The target is a DUF1737 domain-containing protein from Palleronia.

Target sequence: MIYRLLTADDTSAFCQKVSEALAKGWELYGDPAYAYDAQNNVMRCAQAVVKEDHAPYSPEMKLGQQ

Starting minibinder: MKNFEEFDEIFLAFKEAMLEIMVKLGLKEADFEFDPNDLYLEVEFTTKGKKKTVTVEFKPEEGADENIAKIYEAIREAINS

Predicted complex (target, then binder):
């Protein structure tokens, strides 16, 4: 099982990153996490995702469409 | 019982620590990957227009503070190199 933490400081980009991970066979793990960056006045977002089997197969491997 | 719930609690604390590291070091975005079988943490981030990757060995017996400090140091060195 592999854990990955996806982060972004833009909710649109964050949703896109999470959606792309799900399409590659990752599953959500736990709730999203947020941290307020008071120095820059920005909310940083994070979502953990997991893959139960460590198989590097992905539909994004277009270069290896062999 | 798998270490699933224990791992979730550790990983949640890890999420907060990683976000704090990003704030301290001025990173806007980073991807973290952790393999509990190998206890590697891999961090991919962009700094000064360059993509960088660091790998840190996480050792649970060393405690959270020491492992977090190793991650901070590795990223800080990569930024300054």
């Amino acid at each position: 099982m592999i854990y990955r933490l996806l982060t972004a400081d833009d909710t649109s980009a964050f949703c896109q990153k999470v959606s792309e991970a799900l399409a590659k066979g990752w599953e959500l793990y736990g709730d999203p996490a947020y941290a307020y960056d008071a120095q820059n006045n920005v909310m940083r977002c994070a979502q953990a995702v997991v893959k139960e089997d460590h198989a590097p197969y992905s539909p994004e491997m277009k270069l290896g469409q062999q | 019982m798998k270490n699933f719930e224990e791992f979730d609690e550790i990983f949640l604390a890890f999420k907060e620590a990683m976000l704090e590291i990003m704030v301290k070091l001025g990173l806007k975005e980073a991807d973290f990957e952790f393999d509990p079988n190998d206890l590697y943490l891999e961090v991919e981030f962009t700094t000064k227009g360059k993509k960088k990757t660091v790998t840190v060995e996480f050792k649970p017996e060393e405690g959270a503070d020491e492992n977090i400090a190793k991650i901070y140091e590795a990223i800080r060195e990569a930024i300054n190199s």

All structures and binding outcomes here are computed predictions, not measurements.

## Step 1: Phe11Asn, Phe32Glu

Phe11, in the binder's first helix, rests against target Tyr3, Leu5 and Ala48. Phe32, in its first strand, pairs backbones with target Leu5 and covers Leu5 and Thr7. The variant is expected to bind far more weakly than the starting design, which remains the baseline. No reliable complex emerges, probably because polar side chains suit this hydrophobic patch poorly.

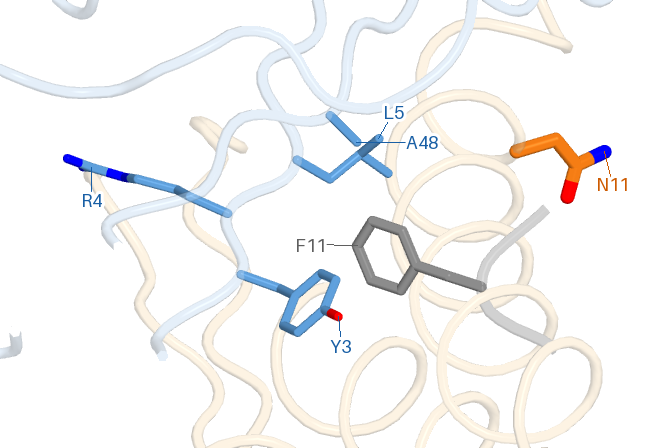
Phe11Asn overlaid on the baseline pose, with the old side chain gray, the new one orange, and target Tyr3, Arg4, Leu5 and Ala48 blue. Here and below, any dashes link polar atoms that lie close in one sampled model; the text goes by what most predictions agree on, which may be fewer bonds.

## Step 2: Val23Lys, Asp35Asn

The binder's helical Val23 touches target Asp37, and its strand residue Asp35 touches target Ile2. The pair is predicted to improve binding and joins the baseline. Lys23 only grazes target Asp37 and its neighbors, while Asn35 brushes target Met1, Ile2 and Asp53. A less negative binder may suit those acidic residues.

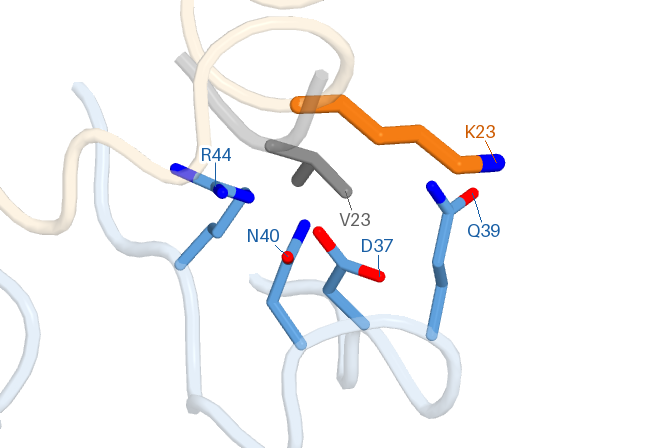
Val23Lys near target Asp37, Gln39, Asn40 and Arg44.

## Step 3: Met18Tyr, Met22Gln, Lys28Trp, Asp31Met

The binder's helical methionines cover target Leu5 and Thr7, its loop residue Lys28 meets target Asp9 and Val42, and its Asp31 forms a salt bridge with target Lys17. The predicted effect is strongly unfavorable, with no dependable pose. Lost packing or lost charge pairing could be responsible.

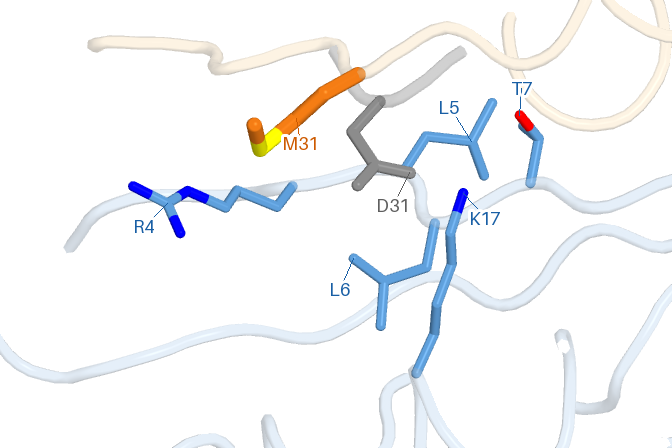
Asp31Met beside target Leu6, Thr7 and Lys17.

## Step 4: Phe14Trp, Ala30Leu

Binder Phe14 reaches from the helix to target Tyr3, and Ala30 in the binder strand bonds through its backbone to target Thr7. With these edits, predicted affinity falls. Leu30 keeps those bonds, but Trp14 finds no steady partner and binder Asp31 loses contacts with target Leu6 and Thr7. Extra bulk may explain the accompanying shift in pose.

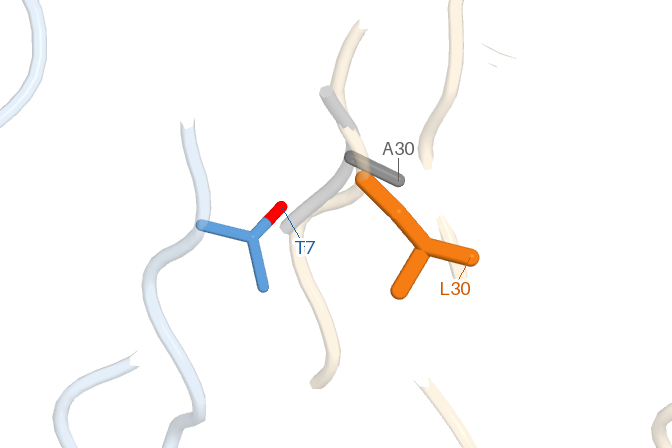
Ala30Leu beside target Thr7.

## Step 5: Phe11Tyr, Phe14Tyr, Lys15Glu, Glu33Asp

Both binder phenylalanines touch target Tyr3, neighboring Lys15 lies on target Leu5, and binder Glu33 pairs with target Arg4. If these edits are applied, binding is expected to drop sharply. No convincing complex forms, perhaps because hydroxyls and a carboxylate disrupt the helix's packing face.

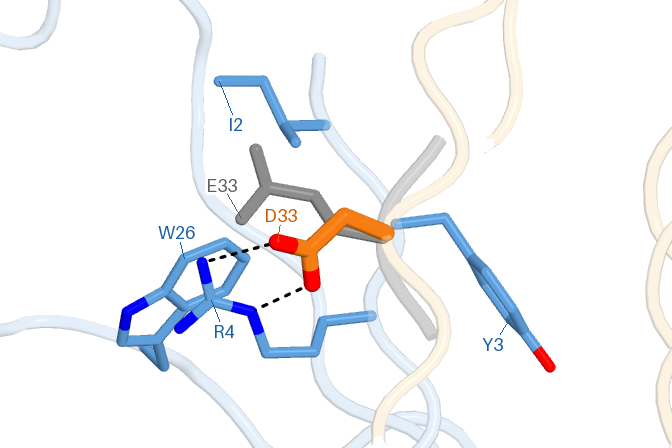
Glu33Asp with target Ile2, Tyr3, Arg4 and Trp26.

## Step 6: Met18Phe, Lys23Leu, Glu29Trp, Ala30Ser

On the binder helix, Met18 covers target Leu5 and Lys23 makes glancing contacts. On its strand, Glu29 pairs with target Lys17 and Ala30 bonds to target Thr7. This variant is predicted to bind far more weakly. It cannot be placed reliably; crowding and a lost salt bridge are plausible causes.

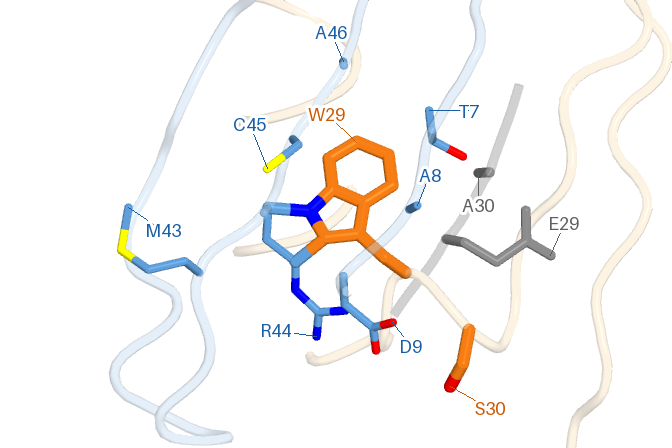
Glu29Trp and Ala30Ser near target Thr7, Ala8, Asp9 and Arg44.

## Step 7: Lys28Pro, Asn35Asp

Binder Lys28 leans on target Asp9 and Val42, while binder Asn35 skims target Met1, Ile2 and Asp53. The variant is expected to bind about as well as the baseline, and is not kept. In a shifted pose, Pro28 pairs backbones with target Asp9, and Asp35 meets target Ile2 but approaches the like charge of target Asp53. Gains and costs may cancel.

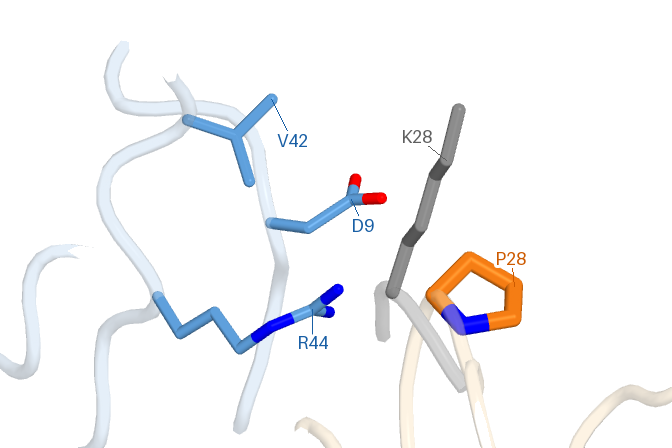
Lys28Pro with target Asp9, Val42 and Arg44.

## Step 8: Glu33Ile, Pro36Tyr

Binder Glu33 touches target Ile2 and pairs with target Arg4; Pro36, in the binder's following loop, rests on target Met1. The modelled effect is unfavorable. Ile33 touches Arg4 without a salt bridge, and Tyr36 scarcely reaches Met1. Looser packing may outweigh the new bridges from binder Asp31 and Glu44 to target Arg4.

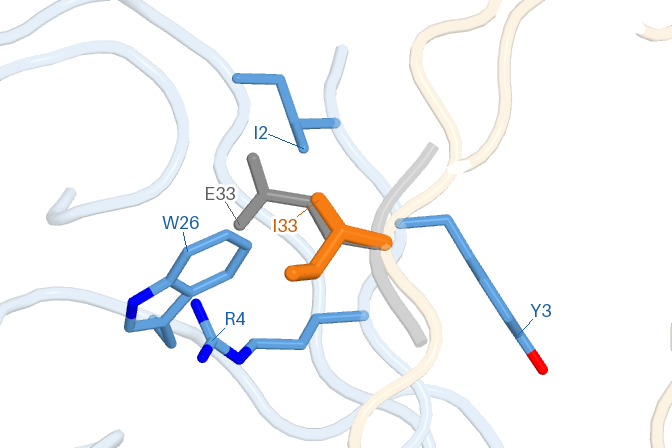
Glu33Ile with target Ile2, Tyr3, Arg4 and Trp26.

## Step 9: Asp31Ser, Phe34Tyr

In the binder strand, Asp31 engages target Leu6, Thr7 and Lys17, while Phe34 packs and pairs backbones with target Tyr3. With these edits, computed affinity falls steeply, leaving no trustworthy pose. Serine's missing charge or a poorly accommodated tyrosine hydroxyl could explain it.

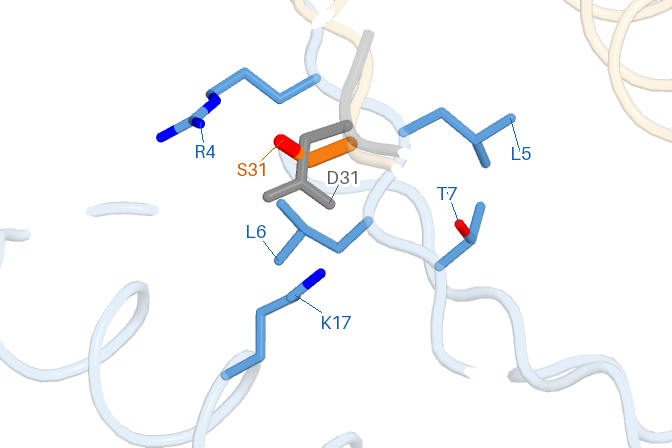
Asp31Ser overlaid on the baseline pose, near target Leu6, Thr7 and Lys17.

## Step 10: Phe32Leu, Phe34Leu

These binder strand residues lie against target Leu5 and Tyr3, respectively. With leucine at both, binding is expected to go up, and this becomes the baseline. Both keep their packing and backbone bonds. The pose shifts, bringing binder Phe7 and Asp8 onto target Tyr3, so smaller hydrophobic side chains may let the helix settle better.

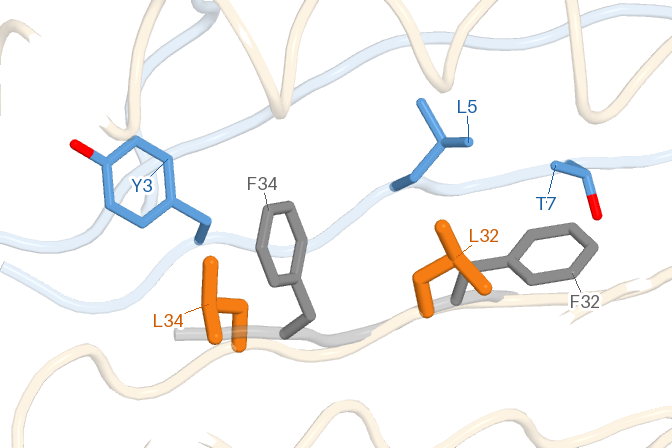
Phe32Leu and Phe34Leu with target Tyr3, Leu5 and Thr7.

## Step 11: Phe11Tyr, Met22Phe, Lys23Tyr, Asp31Glu

Binder Phe11 now contacts target Tyr3, Arg4, Leu5 and Ala48. Binder Met22 and Lys23 meet target Arg44, and binder Asp31 holds target Thr7 and Lys17. The variant is predicted to bind much more weakly. No credible pose remains; every edit enlarges a contacting side chain, which suggests crowding.

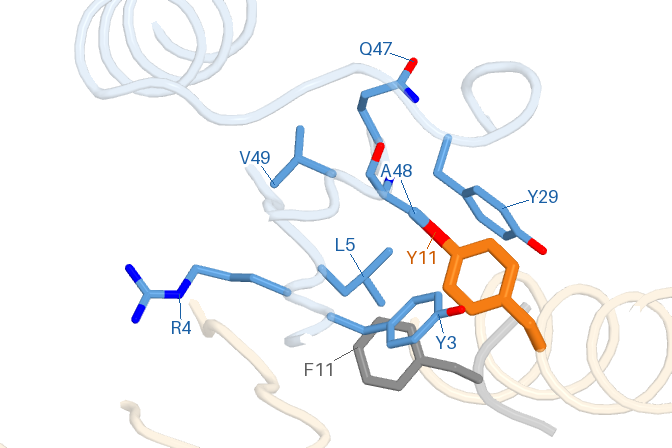
Phe11Tyr among target Tyr3, Leu5, Tyr29 and Ala48.

## Step 12: Leu19Tyr, Glu29Arg, Leu32Glu, Glu33Asp

The binder's helical Leu19 nestles against target Ala33 to Ala35 and Arg44 to Ala46. Its Glu29, Leu32 and Glu33 meet target Lys17, Leu5 and Arg4, respectively. Relative to the baseline, this variant is expected to bind far worse. Its placement is uncertain, but Arg29 could repel Lys17, Glu32 could bury a charge, and Tyr19 may not fit.

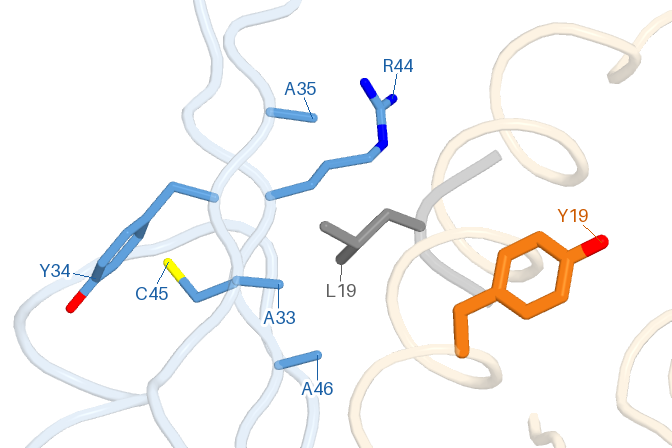
Leu19Tyr overlaid on the baseline pose, against target Ala33 to Ala35 and Arg44 to Ala46.

## Step 13: Leu12Phe, Ala30Leu

Leu12 in the binder helix touches target Tyr29, and binder Ala30 bonds to target Thr7. The predicted effect is unfavorable. Phe12 has no lasting contact, and although Leu30 keeps its backbone bond, binder Asp31 loses a hydrogen bond to Thr7. As in step 4, leucine may disturb its neighbor, though it is never tested alone.

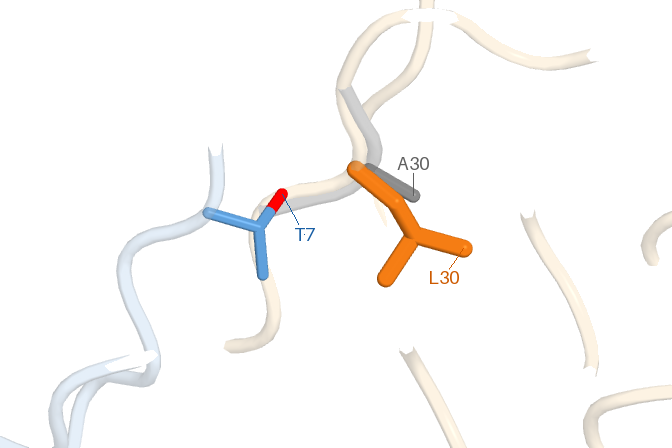
Ala30Leu next to target Thr7.

## Step 14: Met1Asn, Lys15Arg, Lys28Pro, Glu33Arg

Binder Met1 has no steady contact. Binder Lys15 touches target Leu5, Ala33 and the Asp31 backbone; binder Lys28 meets target Asp9, and binder Glu33 pairs with target Arg4. With these edits, predicted affinity rises, and all join the baseline. Arg15 keeps the Leu5 and backbone contacts, Pro28 keeps the backbone bond to Asp9, and Arg33 merely lies against Arg4. The contacts do not explain the gain.

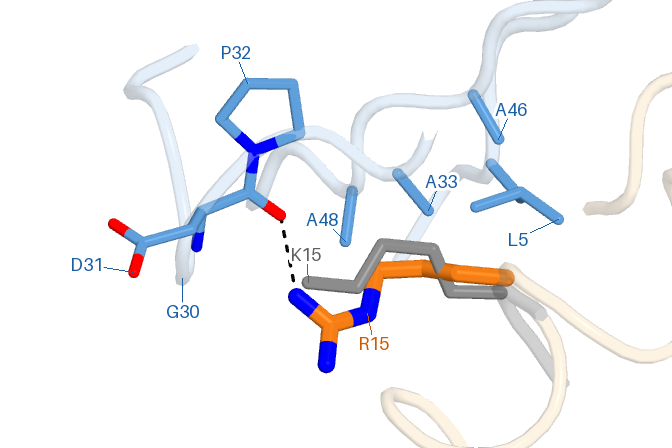
Lys15Arg near target Leu5, Asp31 and Ala33.

## Step 15: Met18Val, Leu19Gln

Binder Met18 covers target Leu5, and binder Leu19 occupies the patch around target Ala33 and Ala46. If both are edited, binding is expected to fall sharply. No reliable complex appears. Valine is shorter and less suited to helices, and glutamine is polar, so either could undermine the packing.

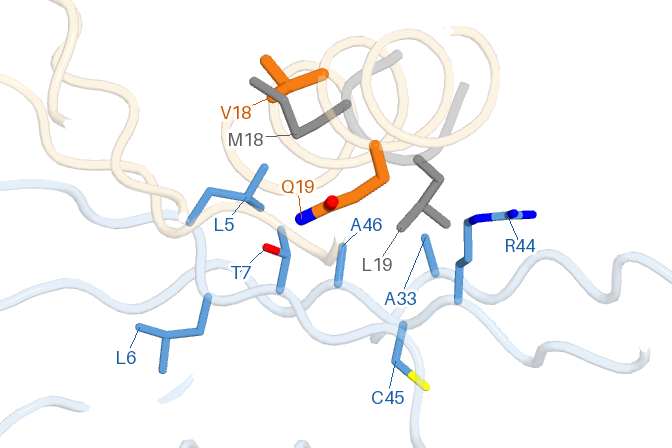
Leu19Gln and Met18Val overlaid on the baseline pose, with target Leu5, Ala33, Arg44 and Ala46.

## Step 16: Asn35Asp, Pro36Ile

At the end of the binder strand, Asn35 grazes target Ile2 and Pro36 touches target Tyr3. The variant is predicted to bind more strongly, and becomes the baseline. Asp35 makes only light contact, while Ile36 packs and pairs backbones with target Met1. Unlike proline, isoleucine has a backbone NH, which may extend the strand pairing, though neither edit is isolated.

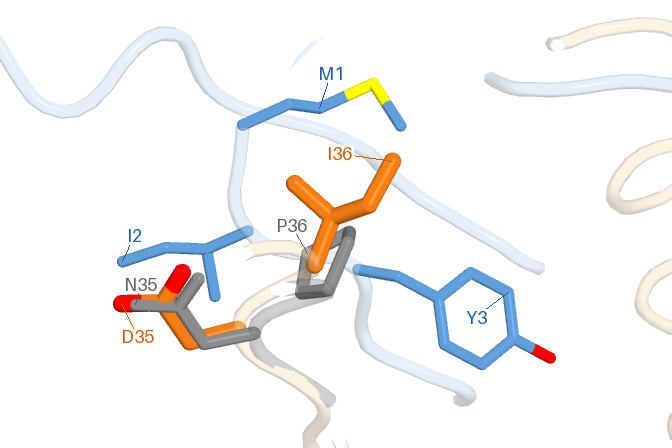
Pro36Ile and Asn35Asp with target Met1, Ile2 and Tyr3.

## What the predictions favor

The best design comes from step 16 and is predicted to bind far better than the start. It carries Met1Asn, Lys15Arg, Val23Lys, Lys28Pro, Phe32Leu, Glu33Arg, Phe34Leu and Pro36Ile, with Asp35 restored.

Final sequence: NKNFEEFDEIFLAFREAMLEIMKKLGLPEADLRLDINDLYLEVEFTTKGKKKTVTVEFKPEEGADENIAKIYEAIREAINS

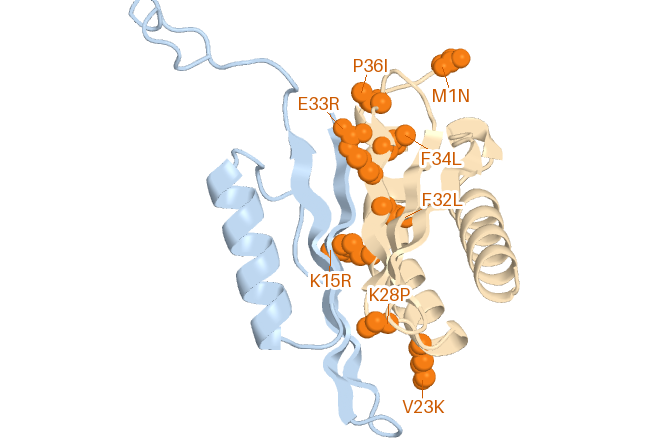
The final complex, with the target pale blue, the binder pale orange and side chains that differ from the start as orange spheres.

The predictions favor backbone hydrogen bonds from binder positions 28 to 36 along target Met1 to Asp9. Within that binder stretch, they favor small Ala30, aliphatic Leu32, Leu34 and Ile36, and acidic Glu29 and Asp31 facing target Lys17. Position 33 need not form a salt bridge.

On the binder helix, they favor hydrophobic side chains: Phe11 and Phe14 at target Tyr3, Met18 at target Leu5, Leu19 around target Ala33 and Ala46, and Met22 at target Thr7. Long basic residues suit positions 15 and 23.

Because edits come in groups, individual effects remain inferences. Still, the predictions argue against polar replacements at binder positions 11, 19 and 32, removing the acids at 29 and 31, and adding bulk at 14, 18, 19, 22 or 30.